# Fitting an antibody to a RelE/ParE family toxin

The starting design is an antibody Fv that sits against a helical, lysine-rich face of its target, a type II toxin-antitoxin system RelE/ParE family toxin from Cytophagales. All structures and outcomes here are computed, and no binding has been measured.

Target: MEQPENVYVVKWSNDAKHELKSIFNYIKQDSLQNAKLVKNRILETSRSLRTMPERYEVYEPMRNIPGNYRVKEISSYLLIYDITASEVHIVKIMHVREQK

Starting design: VH: EVQLVQSGGDLVQPGGSLRLSCAVSGFTFSDDDMTWVRQAPGRGLEWVSLIEDDGSTYYADSVKGRFTISRDNSKNTLYLQMNSLRVEDTAVYYCARVEFFAADSDIIEYWGQGTLVTVSS VL: DIQMTQSPSALSASVGDRVTITCQASQDIVGELNWYQQKPGKAPKLLIYDASRLQTGVPSRFSGGGSGTDFTFTISSLQPEDIATYYCHQHYGDTWTFGQGTKVELK

Backbone model:
Amino acid sequence: MEQPENVYVVKWSNDAKHELKSIFNYIKQDSLQNAKLVKNRILETSRSLRTMPERYEVYEPMRNIPGNYRVKEISSYLLIYDITASEVHIVKIMHVREQK
Amino acid sequence: EVQLVQSGGDLVQPGGSLRLSCAVSGFTFSDDDMTWVRQAPGRGLEWVSLIEDDGSTYYADSVKGRFTISRDNSKNTLYLQMNSLRVEDTAVYYCARVEFFAADSDIIEYWGQGTLVTVSS
Amino acid sequence: DIQMTQSPSALSASVGDRVTITCQASQDIVGELNWYQQKPGKAPKLLIYDASRLQTGVPSRFSGGGSGTDFTFTISSLQPEDIATYYCHQHYGDTWTFGQGTKVELK
């Protein structure tokens, strides 16, 4: 039996994992509570991508790269992910000011 | 597989010192936070200390100033240096890994086997 | 330090009974509360994280709820293997705190 097409497995790249930890450590210098809030918002958004991951906008800087790249802004951070047939891959997180 | 193997438990006199070790394998030690939790015989769990991947440290009030948590990422080993030991420090001490990505919370998912520290005259 | 008050300290129940344990924080911890199970001679095992989320591999008869200062942990139908001591744990602040524990025994 084929799996329902509307449920995806969400996976994080090692680079994205390190980027989230770095973001947490950066925010923590000002506020541990805010660091936890931002981390939790990003992880919650990531989990929500198990369904309807195409609901967020196309990530235009990667439109010429093979894949289906999307972006969501969360607390001034960009969550960038790639959608395949049954998986969502979190490939990068960066602050909005790091984007040109 | 994730493994946390503890050593260093002993019988010591009040005022003495002891260093506990926790050797870890099966994950990237430098990326995760580590914690110590103790349990006195017949009693509940008590959090002792936390060290984060960036070296930040936190202590329960009951041990602050007497205990020092540290890590050696080159040896994949967590330490707890215990000084000025008191009878009330008698407990089984657990080292544990705090999962940054296992959930969207700080969970203590992987625990060592525990090591007994006895402080008595 | 944030104090965690757990009720009851002990309870006896029969197989199939619904078991409820409560935990109250001395200040608002939002939902940064976990539930652990500990059997004699063993390290604790995580069951519930962030108040209500079931850890992978944990049976669905376990559940949690609450936010702010008042939290509950429920076993919908007690099984013999659920005999253990249960602890709440707050991870909101710089320092962490466990509740004093609830020992669950068979009647």
């Amino acid at each position: 039996m084929e799996q329902p097409e509307n449920v995806y497995v969400v996976k994080w790249s090692n680079d994205a994992k390190h980027e989230l930890k770095s973001i947490f450590n950066y925010i923590k210098q000002d506020s541990l509570q805010n660091a936890k809030l931002v981390k939790n918002r990003i992880l919650e958004t990531s989990r929500s991508l198990r369904t309807m991951p195409e609901r967020y906008e196309v990530y235009e800087p990667m439109r010429n790269i093979p894949g289906n790249y999307r972006v969501k802004e969360i607390s001034s951070y960009l969550l960038i992910y790639d959608i395949t047939a049954s998986e969502v891959h979190i490939v990068k997180i960066m602050h909005v000011r790091e984007q040109k | 597989e994730v493994q946390l193997v503890q050593s260093g438990g002993d019988l010591v006199q009040p005022g003495g010192s002891l260093r506990l070790s926790c050797a870890v394998s099966g994950f990237t030690f430098s990326d995760d936070d580590m914690t110590w939790v103790r349990q006195a015989p017949g009693r509940g769990l008590e959090w002792v200390s936390l060290i984060e991947d960036d070296g930040s440290t936190y202590y329960a009030d009951s041990v602050k100033g007497r205990f020092t948590i540290s890590r050696d990422n080159s040896k994949n080993t967590l330490y707890l240096q215990m000084n000025s030991l008191r009878v009330e420090d008698t407990a089984v001490y657990y080292c544990a890994r705090v999962e940054f990505f296992a959930a969207d919370s700080d969970i203590i998912e992987y625990w060592g086997q525990g090591t007994l520290v006895t402080v008595s005259s | 330090d944030i104090q965690m008050t757990q009720s009851p300290s002990a309870l006896s129940a029969s197989v199939g009974d619904r078991v409820t344990i409560t935990c109250q924080a001395s200040q608002d911890i939002v939902g940064e509360l976990n539930w652990y199970q500990q059997k004699p001679g063993k390290a604790p095992k995580l069951l519930i994280y962030d108040a209500s989320r079931l850890q992978t591999g944990v049976p669905s008869r376990f559940s949690g709820g609450g936010s702010g200062t008042d939290f509950t942990f429920t076993i919908s139908s007690l099984q013999p293997e659920d005999i253990a001591t249960y602890y709440c744990h707050q991870h909101y602040g710089d320092t962490w705190t466990f509740g004093q524990g609830t020992k669950v025994e068979l009647k």

Numbering runs sequentially along each chain. Antibody residues are marked VH or VL, and unmarked residues belong to the target.

VH Phe100 and VH Phe101 cover a hydrophobic patch around Leu20. Nearby, acidic side chains form salt bridges with Lys21, Lys28, Lys36, Lys39 and Arg47.

## VH phenylalanine 100 to valine

In CDR-H3, VH Phe100 lies against Leu20, Lys21, Phe24 and Lys39, with a backbone hydrogen bond to Lys39. What happens with valine here?

The change is predicted to be damaging and is dropped. The antibody cannot be placed reliably, so its new contacts are unknown, but valine is probably too small to cover the patch.

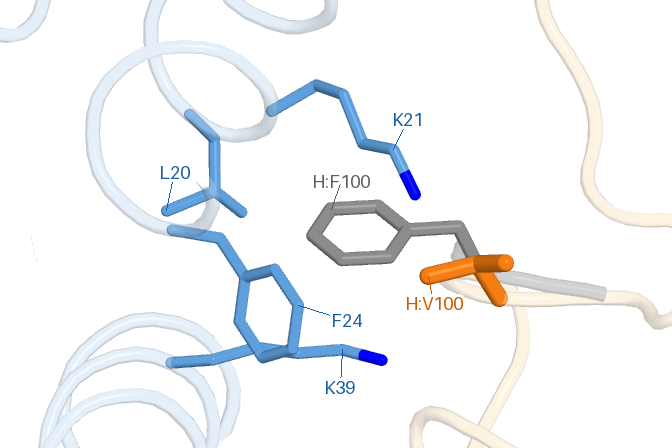
VH phenylalanine 100 to valine, overlaid on the earlier pose, with the old side chain gray, the new one orange, and target Leu20, Lys21, Phe24 and Lys39 blue. Only one of the repeated predictions is pictured each time, with dashes for its possible hydrogen bonds; the description keeps to bonds found in a majority of the models.

## VL histidine 91 to serine

VL His91, in CDR-L3, makes a backbone hydrogen bond to Lys36. How does serine compare?

Predicted affinity is far higher, making this the best design so far. The bond persists, and VH Asp106 switches its salt bridge from Lys39 to Lys36. VL Tyr92 loses its backbone bond to Lys36, and VH Glu52 its packing against Lys28. A smaller side chain may let the loops settle better around Lys36.

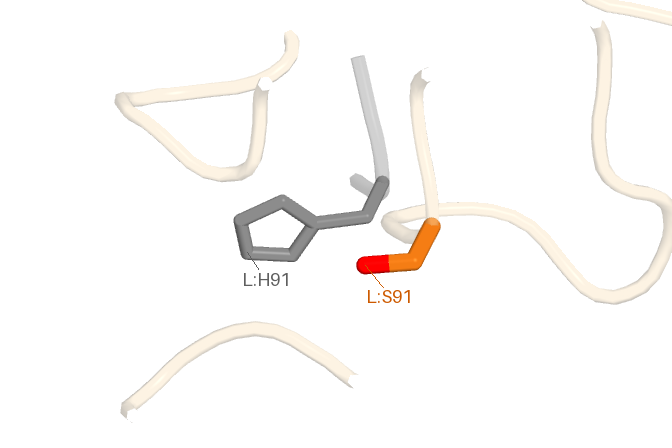
The site of VL histidine 91 to serine.

## VH aspartate 53 to tyrosine and aspartate 54 to threonine

In CDR-H2, VH Asp53 pairs with Lys21 and hydrogen-bonds to Asn25, while VH Asp54 pairs with Lys28 and rests against Asn25. What do tyrosine and threonine do in their places?

Together they underperform in silico and are discarded. Tyrosine still leans on Lys21 and threonine grazes Asn25, but neither forms a salt bridge. The lost negative charge is a likely cause, though neither change can be singled out.

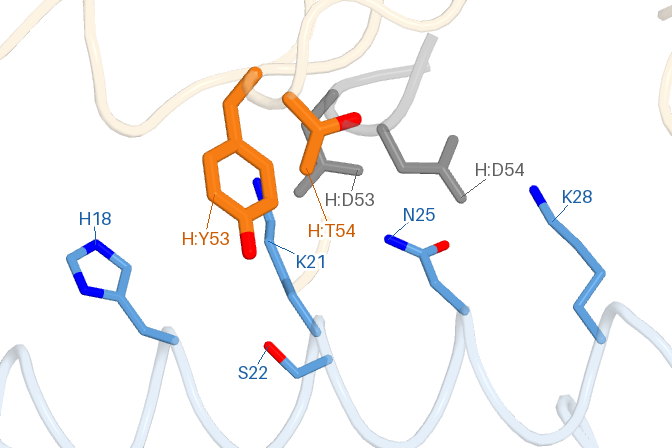
VH aspartate 53 to tyrosine and aspartate 54 to threonine, near His18, Lys21, Asn25 and Lys28.

## VH aspartate 54 to alanine

What if only VH Asp54, the partner of Asn25 and Lys28, changes, this time to alanine?

The calculation strongly disfavors it, so aspartate stays. Alanine makes no lasting contact, the antibody shifts, and VH Asp53 loses its packing against Lys21 and its bond to Asn25. VH Asp54 seems to help anchor the loop.

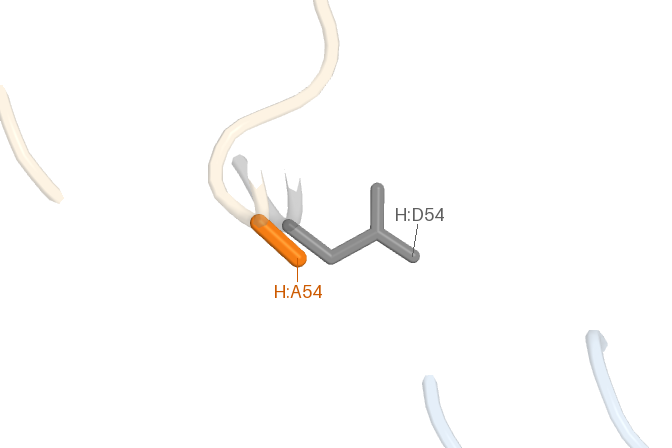
VH aspartate 54 to alanine, with the earlier antibody overlaid on the new pose.

## VH phenylalanine 101 to proline

VH Phe101, in CDR-H3, now touches Trp12, Lys17, Leu20 and Leu43. How does proline fare?

It is expected to hurt and is not kept. Proline retains these neighbors except Trp12, while VH Phe100 loses its backbone bond to Lys39. Shorter reach and a constrained backbone could both contribute.

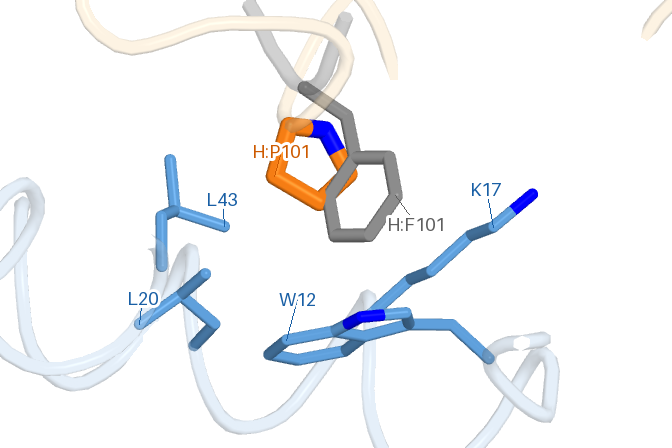
VH phenylalanine 101 to proline, with Trp12, Lys17, Leu20 and Leu43.

## VH aspartate 33 to glutamine

VH Asp33, in CDR-H1, forms a salt bridge with Lys21. What follows from a change to glutamine?

Predicted affinity is lower, and aspartate remains. Glutamine finds no steady partner, although VH Phe101 gains contact with Lys21. A neutral amide probably cannot replace the attraction between opposite charges.

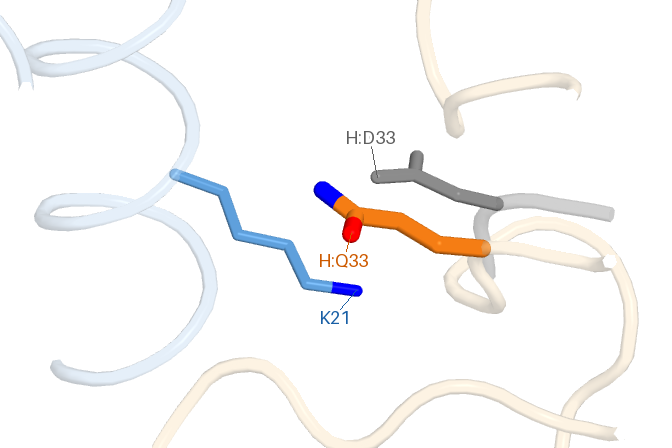
VH aspartate 33 to glutamine, beside Lys21.

## VH alanine 103 to glycine

VH Ala103, in CDR-H3, has a backbone hydrogen bond to Lys39. What is the effect of glycine?

This design outperforms its parent in silico and becomes the best design so far. Glycine only brushes Lys39 and Leu43, while VH Ser56 gains a hydrogen bond to Lys28. Added backbone freedom may let the loop fit more comfortably.

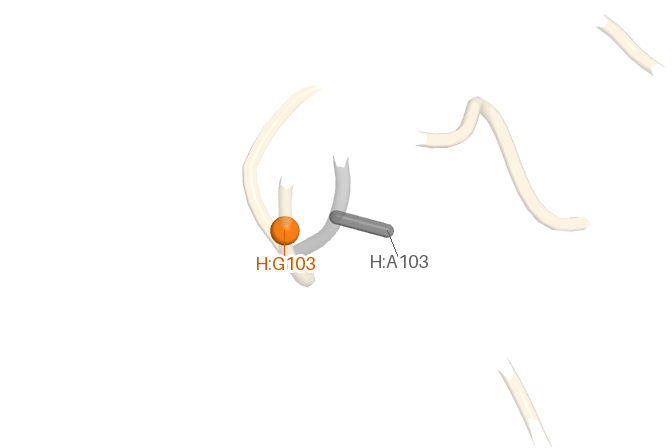
The site of VH alanine 103 to glycine.

## VH aspartate 32 to glutamate and VL aspartate 94 to serine

VH Asp32 in CDR-H1 has no stable target contact, and VL Asp94 in CDR-L3 just grazes Leu32. How do glutamate and serine, respectively, perform?

The pair is predicted to be advantageous, and both join the best design so far. Their own contacts are unchanged, and VH Asp104 loses its salt bridge with Arg47. The contacts do not explain the gain, and neither change can take sole credit.

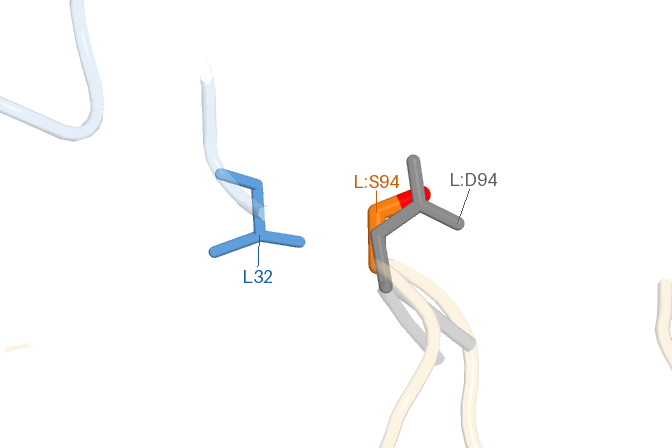
VL aspartate 94 to serine, beside Leu32.

## VH aspartate 31 to arginine and aspartate 53 to glutamate

VH Asp31, in CDR-H1, rests on His18 and hydrogen-bonds to it, while VH Asp53 engages Lys21 and Asn25. What happens with arginine and glutamate, respectively?

Predicted affinity is much lower, and neither is kept. Arginine scarcely meets His18. Glutamate still contacts Lys21 and Asn25 but lacks the salt bridge. Positive charge may suit this basic surface poorly, and the longer acid may be misaligned.

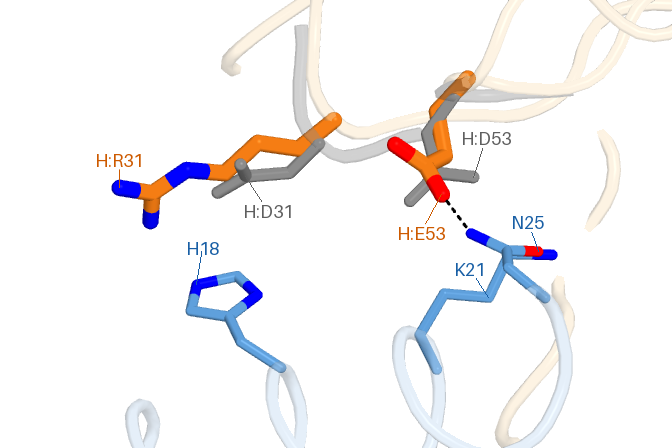
VH aspartate 31 to arginine and aspartate 53 to glutamate, with His18, Lys21 and Asn25.

## VL threonine 95 to proline

VL Thr95, in CDR-L3, makes no consistent contact with the target. What does proline do here?

It is predicted to be highly damaging and is rejected. Proline also stays clear of the target, yet contacts vanish elsewhere, including VH Asp54 with Asn25 and VH Asp106 with Lys36. It may distort a loop that supports its neighbors.

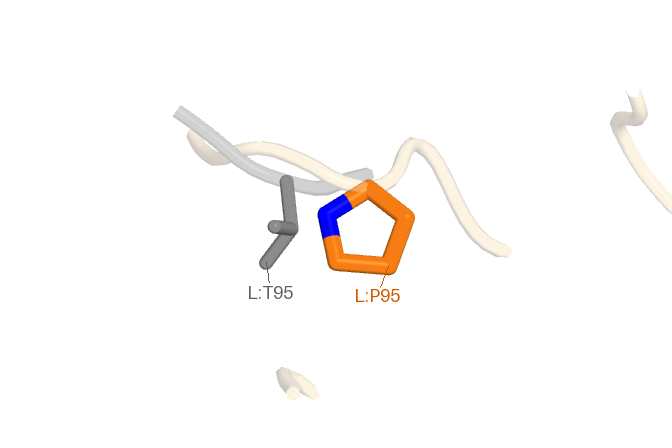
The site of VL threonine 95 to proline.

## VH glycine 103 to glutamine

In the best design so far, VH Gly103 makes a backbone hydrogen bond to Lys39. How does glutamine compare?

Glutamine is disfavored by the calculation, so glycine stays. The bond gives way to faint contact with Lys39 and Leu43. Since alanine also trails glycine, this position probably benefits from minimal bulk or a flexible backbone.

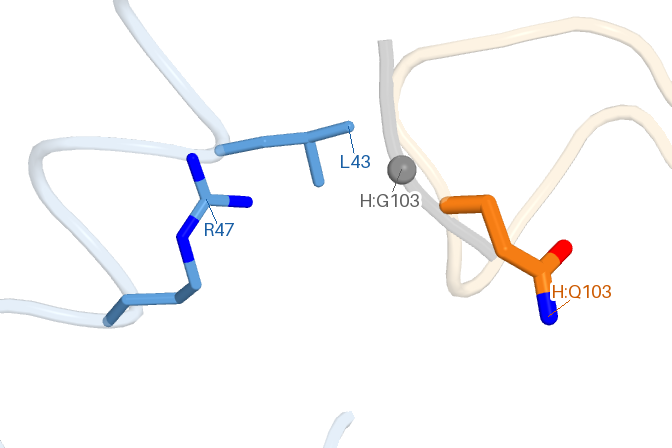
VH glycine 103 to glutamine, with Leu43 and Arg47.

## VH glutamate 52 to phenylalanine

VH Glu52, in CDR-H2, forms a salt bridge with Lys28. What if it becomes phenylalanine?

The change is predicted to be tolerated, with no clear gain, and is not adopted. The ring lies against Phe24 and Lys28, and VH Tyr58 gains contact with Leu32. New packing plausibly offsets the lost salt bridge.

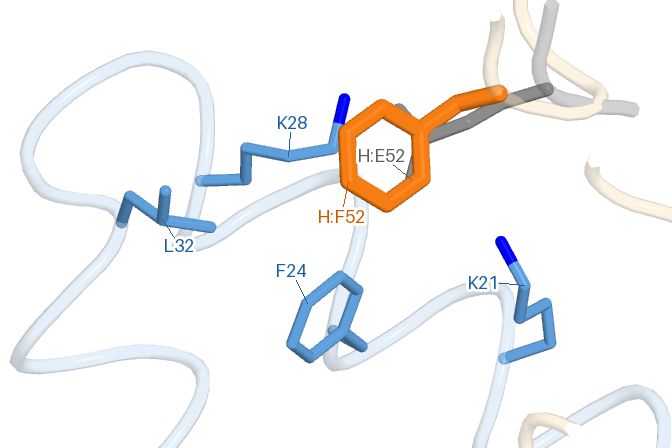
VH glutamate 52 to phenylalanine, among Lys21, Phe24, Lys28 and Leu32.

## VL glutamate 32 to serine

VL Glu32, in CDR-L1, lies along Lys36 and pairs with its charge. How does serine fare?

Predicted affinity is about the same, and glutamate is retained. Serine loses touch with the target, but VH Asp104 regains Arg47 and VH Asp106 moves from Lys36 to Lys39. These rearranged salt bridges may compensate.

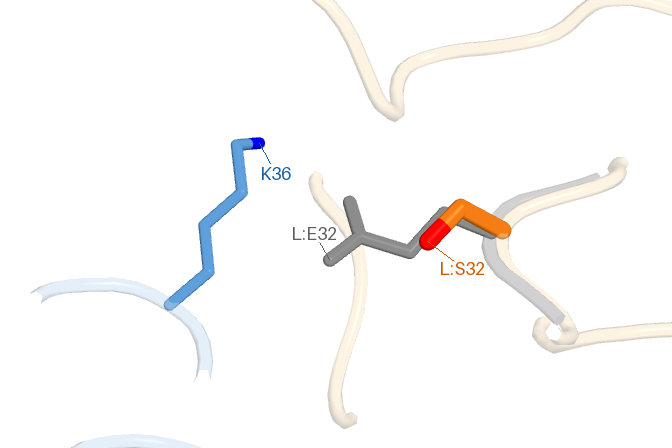
VL glutamate 32 to serine, beside Lys36.

## VH tyrosine 58 to glutamate and phenylalanine 100 to leucine

VH Tyr58, in CDR-H2, skims Lys28, while VH Phe100 covers Leu20, Lys21, Phe24 and Lys39. What do glutamate and leucine do in their places?

This design underperforms badly in silico and is set aside. Glutamate has no steady partner, leucine only brushes Lys21, and nearby polar contacts reshuffle. Losing the VH Phe100 ring would fit the valine result, though the other change may contribute.

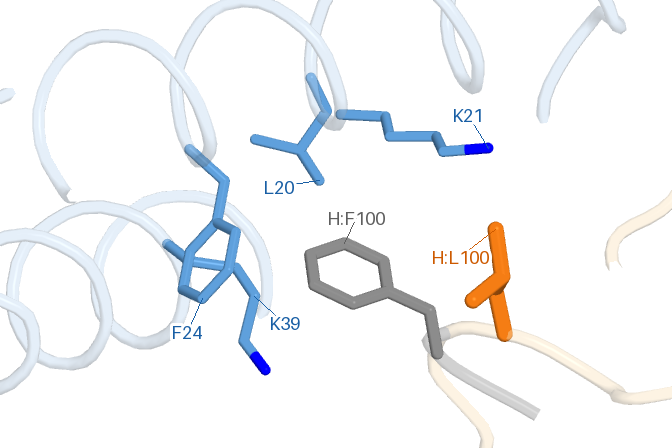
VH phenylalanine 100 to leucine, with Leu20, Lys21, Phe24 and Lys39.

## VH serine 56 to tyrosine and tyrosine 58 to asparagine

In CDR-H2, VH Ser56 lightly touches Lys28 and Gln29, and VH Tyr58 grazes Lys28. What happens with tyrosine and asparagine, respectively?

The pair is expected to hurt greatly and is dropped. No reliable placement emerges, so contacts cannot explain the result or separate the changes.

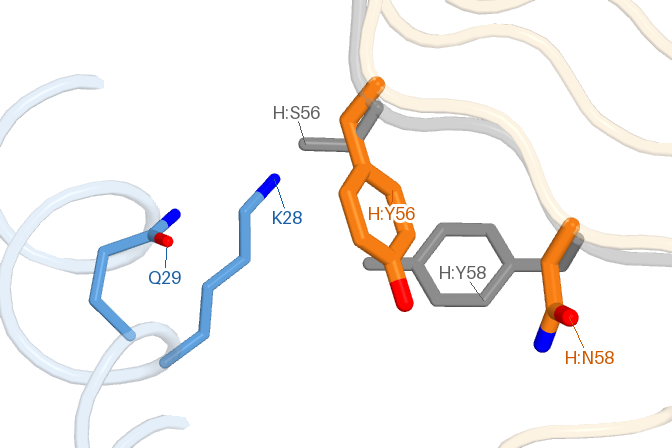
VH serine 56 to tyrosine and tyrosine 58 to asparagine, overlaid on the earlier pose near Lys28 and Gln29.

## The final design

The best design overall carries VH Glu32, VH Gly103, VL Ser91 and VL Ser94. Its predicted affinity is far higher than at the start, and its interface is modelled with confidence.

Final design: VH: EVQLVQSGGDLVQPGGSLRLSCAVSGFTFSDEDMTWVRQAPGRGLEWVSLIEDDGSTYYADSVKGRFTISRDNSKNTLYLQMNSLRVEDTAVYYCARVEFFAGDSDIIEYWGQGTLVTVSS VL: DIQMTQSPSALSASVGDRVTITCQASQDIVGELNWYQQKPGKAPKLLIYDASRLQTGVPSRFSGGGSGTDFTFTISSLQPEDIATYYCHQSYGSTWTFGQGTKVELK

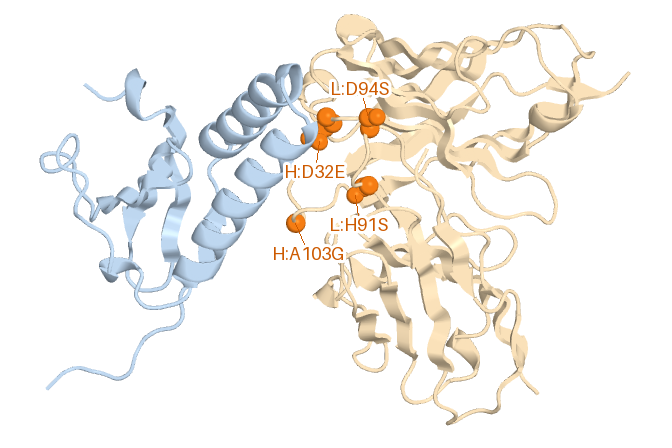
The final complex, with the target pale blue, the antibody pale orange, and side chains that differ from the start as orange spheres.

## What this target wants

The predictions favor an aromatic center bordered by acids. VH Phe100 and VH Phe101 cover the patch around Leu20 and Phe24. Aspartates at VH 33, 53 and 54 meet Lys21 and Lys28, while VH Asp31 engages His18 and VH Asp106 reaches Lys36. Not every salt bridge is needed: VH 52 accepts phenylalanine, and VL 32 accepts serine.

Small residues are favored at VL 91 (serine) and VH 103 (glycine), where contact runs through the backbone. The calculations argue against shrinking the central aromatics, neutralizing the aspartates facing Lys21 and Lys28, or placing proline at VH 101 or VL 95.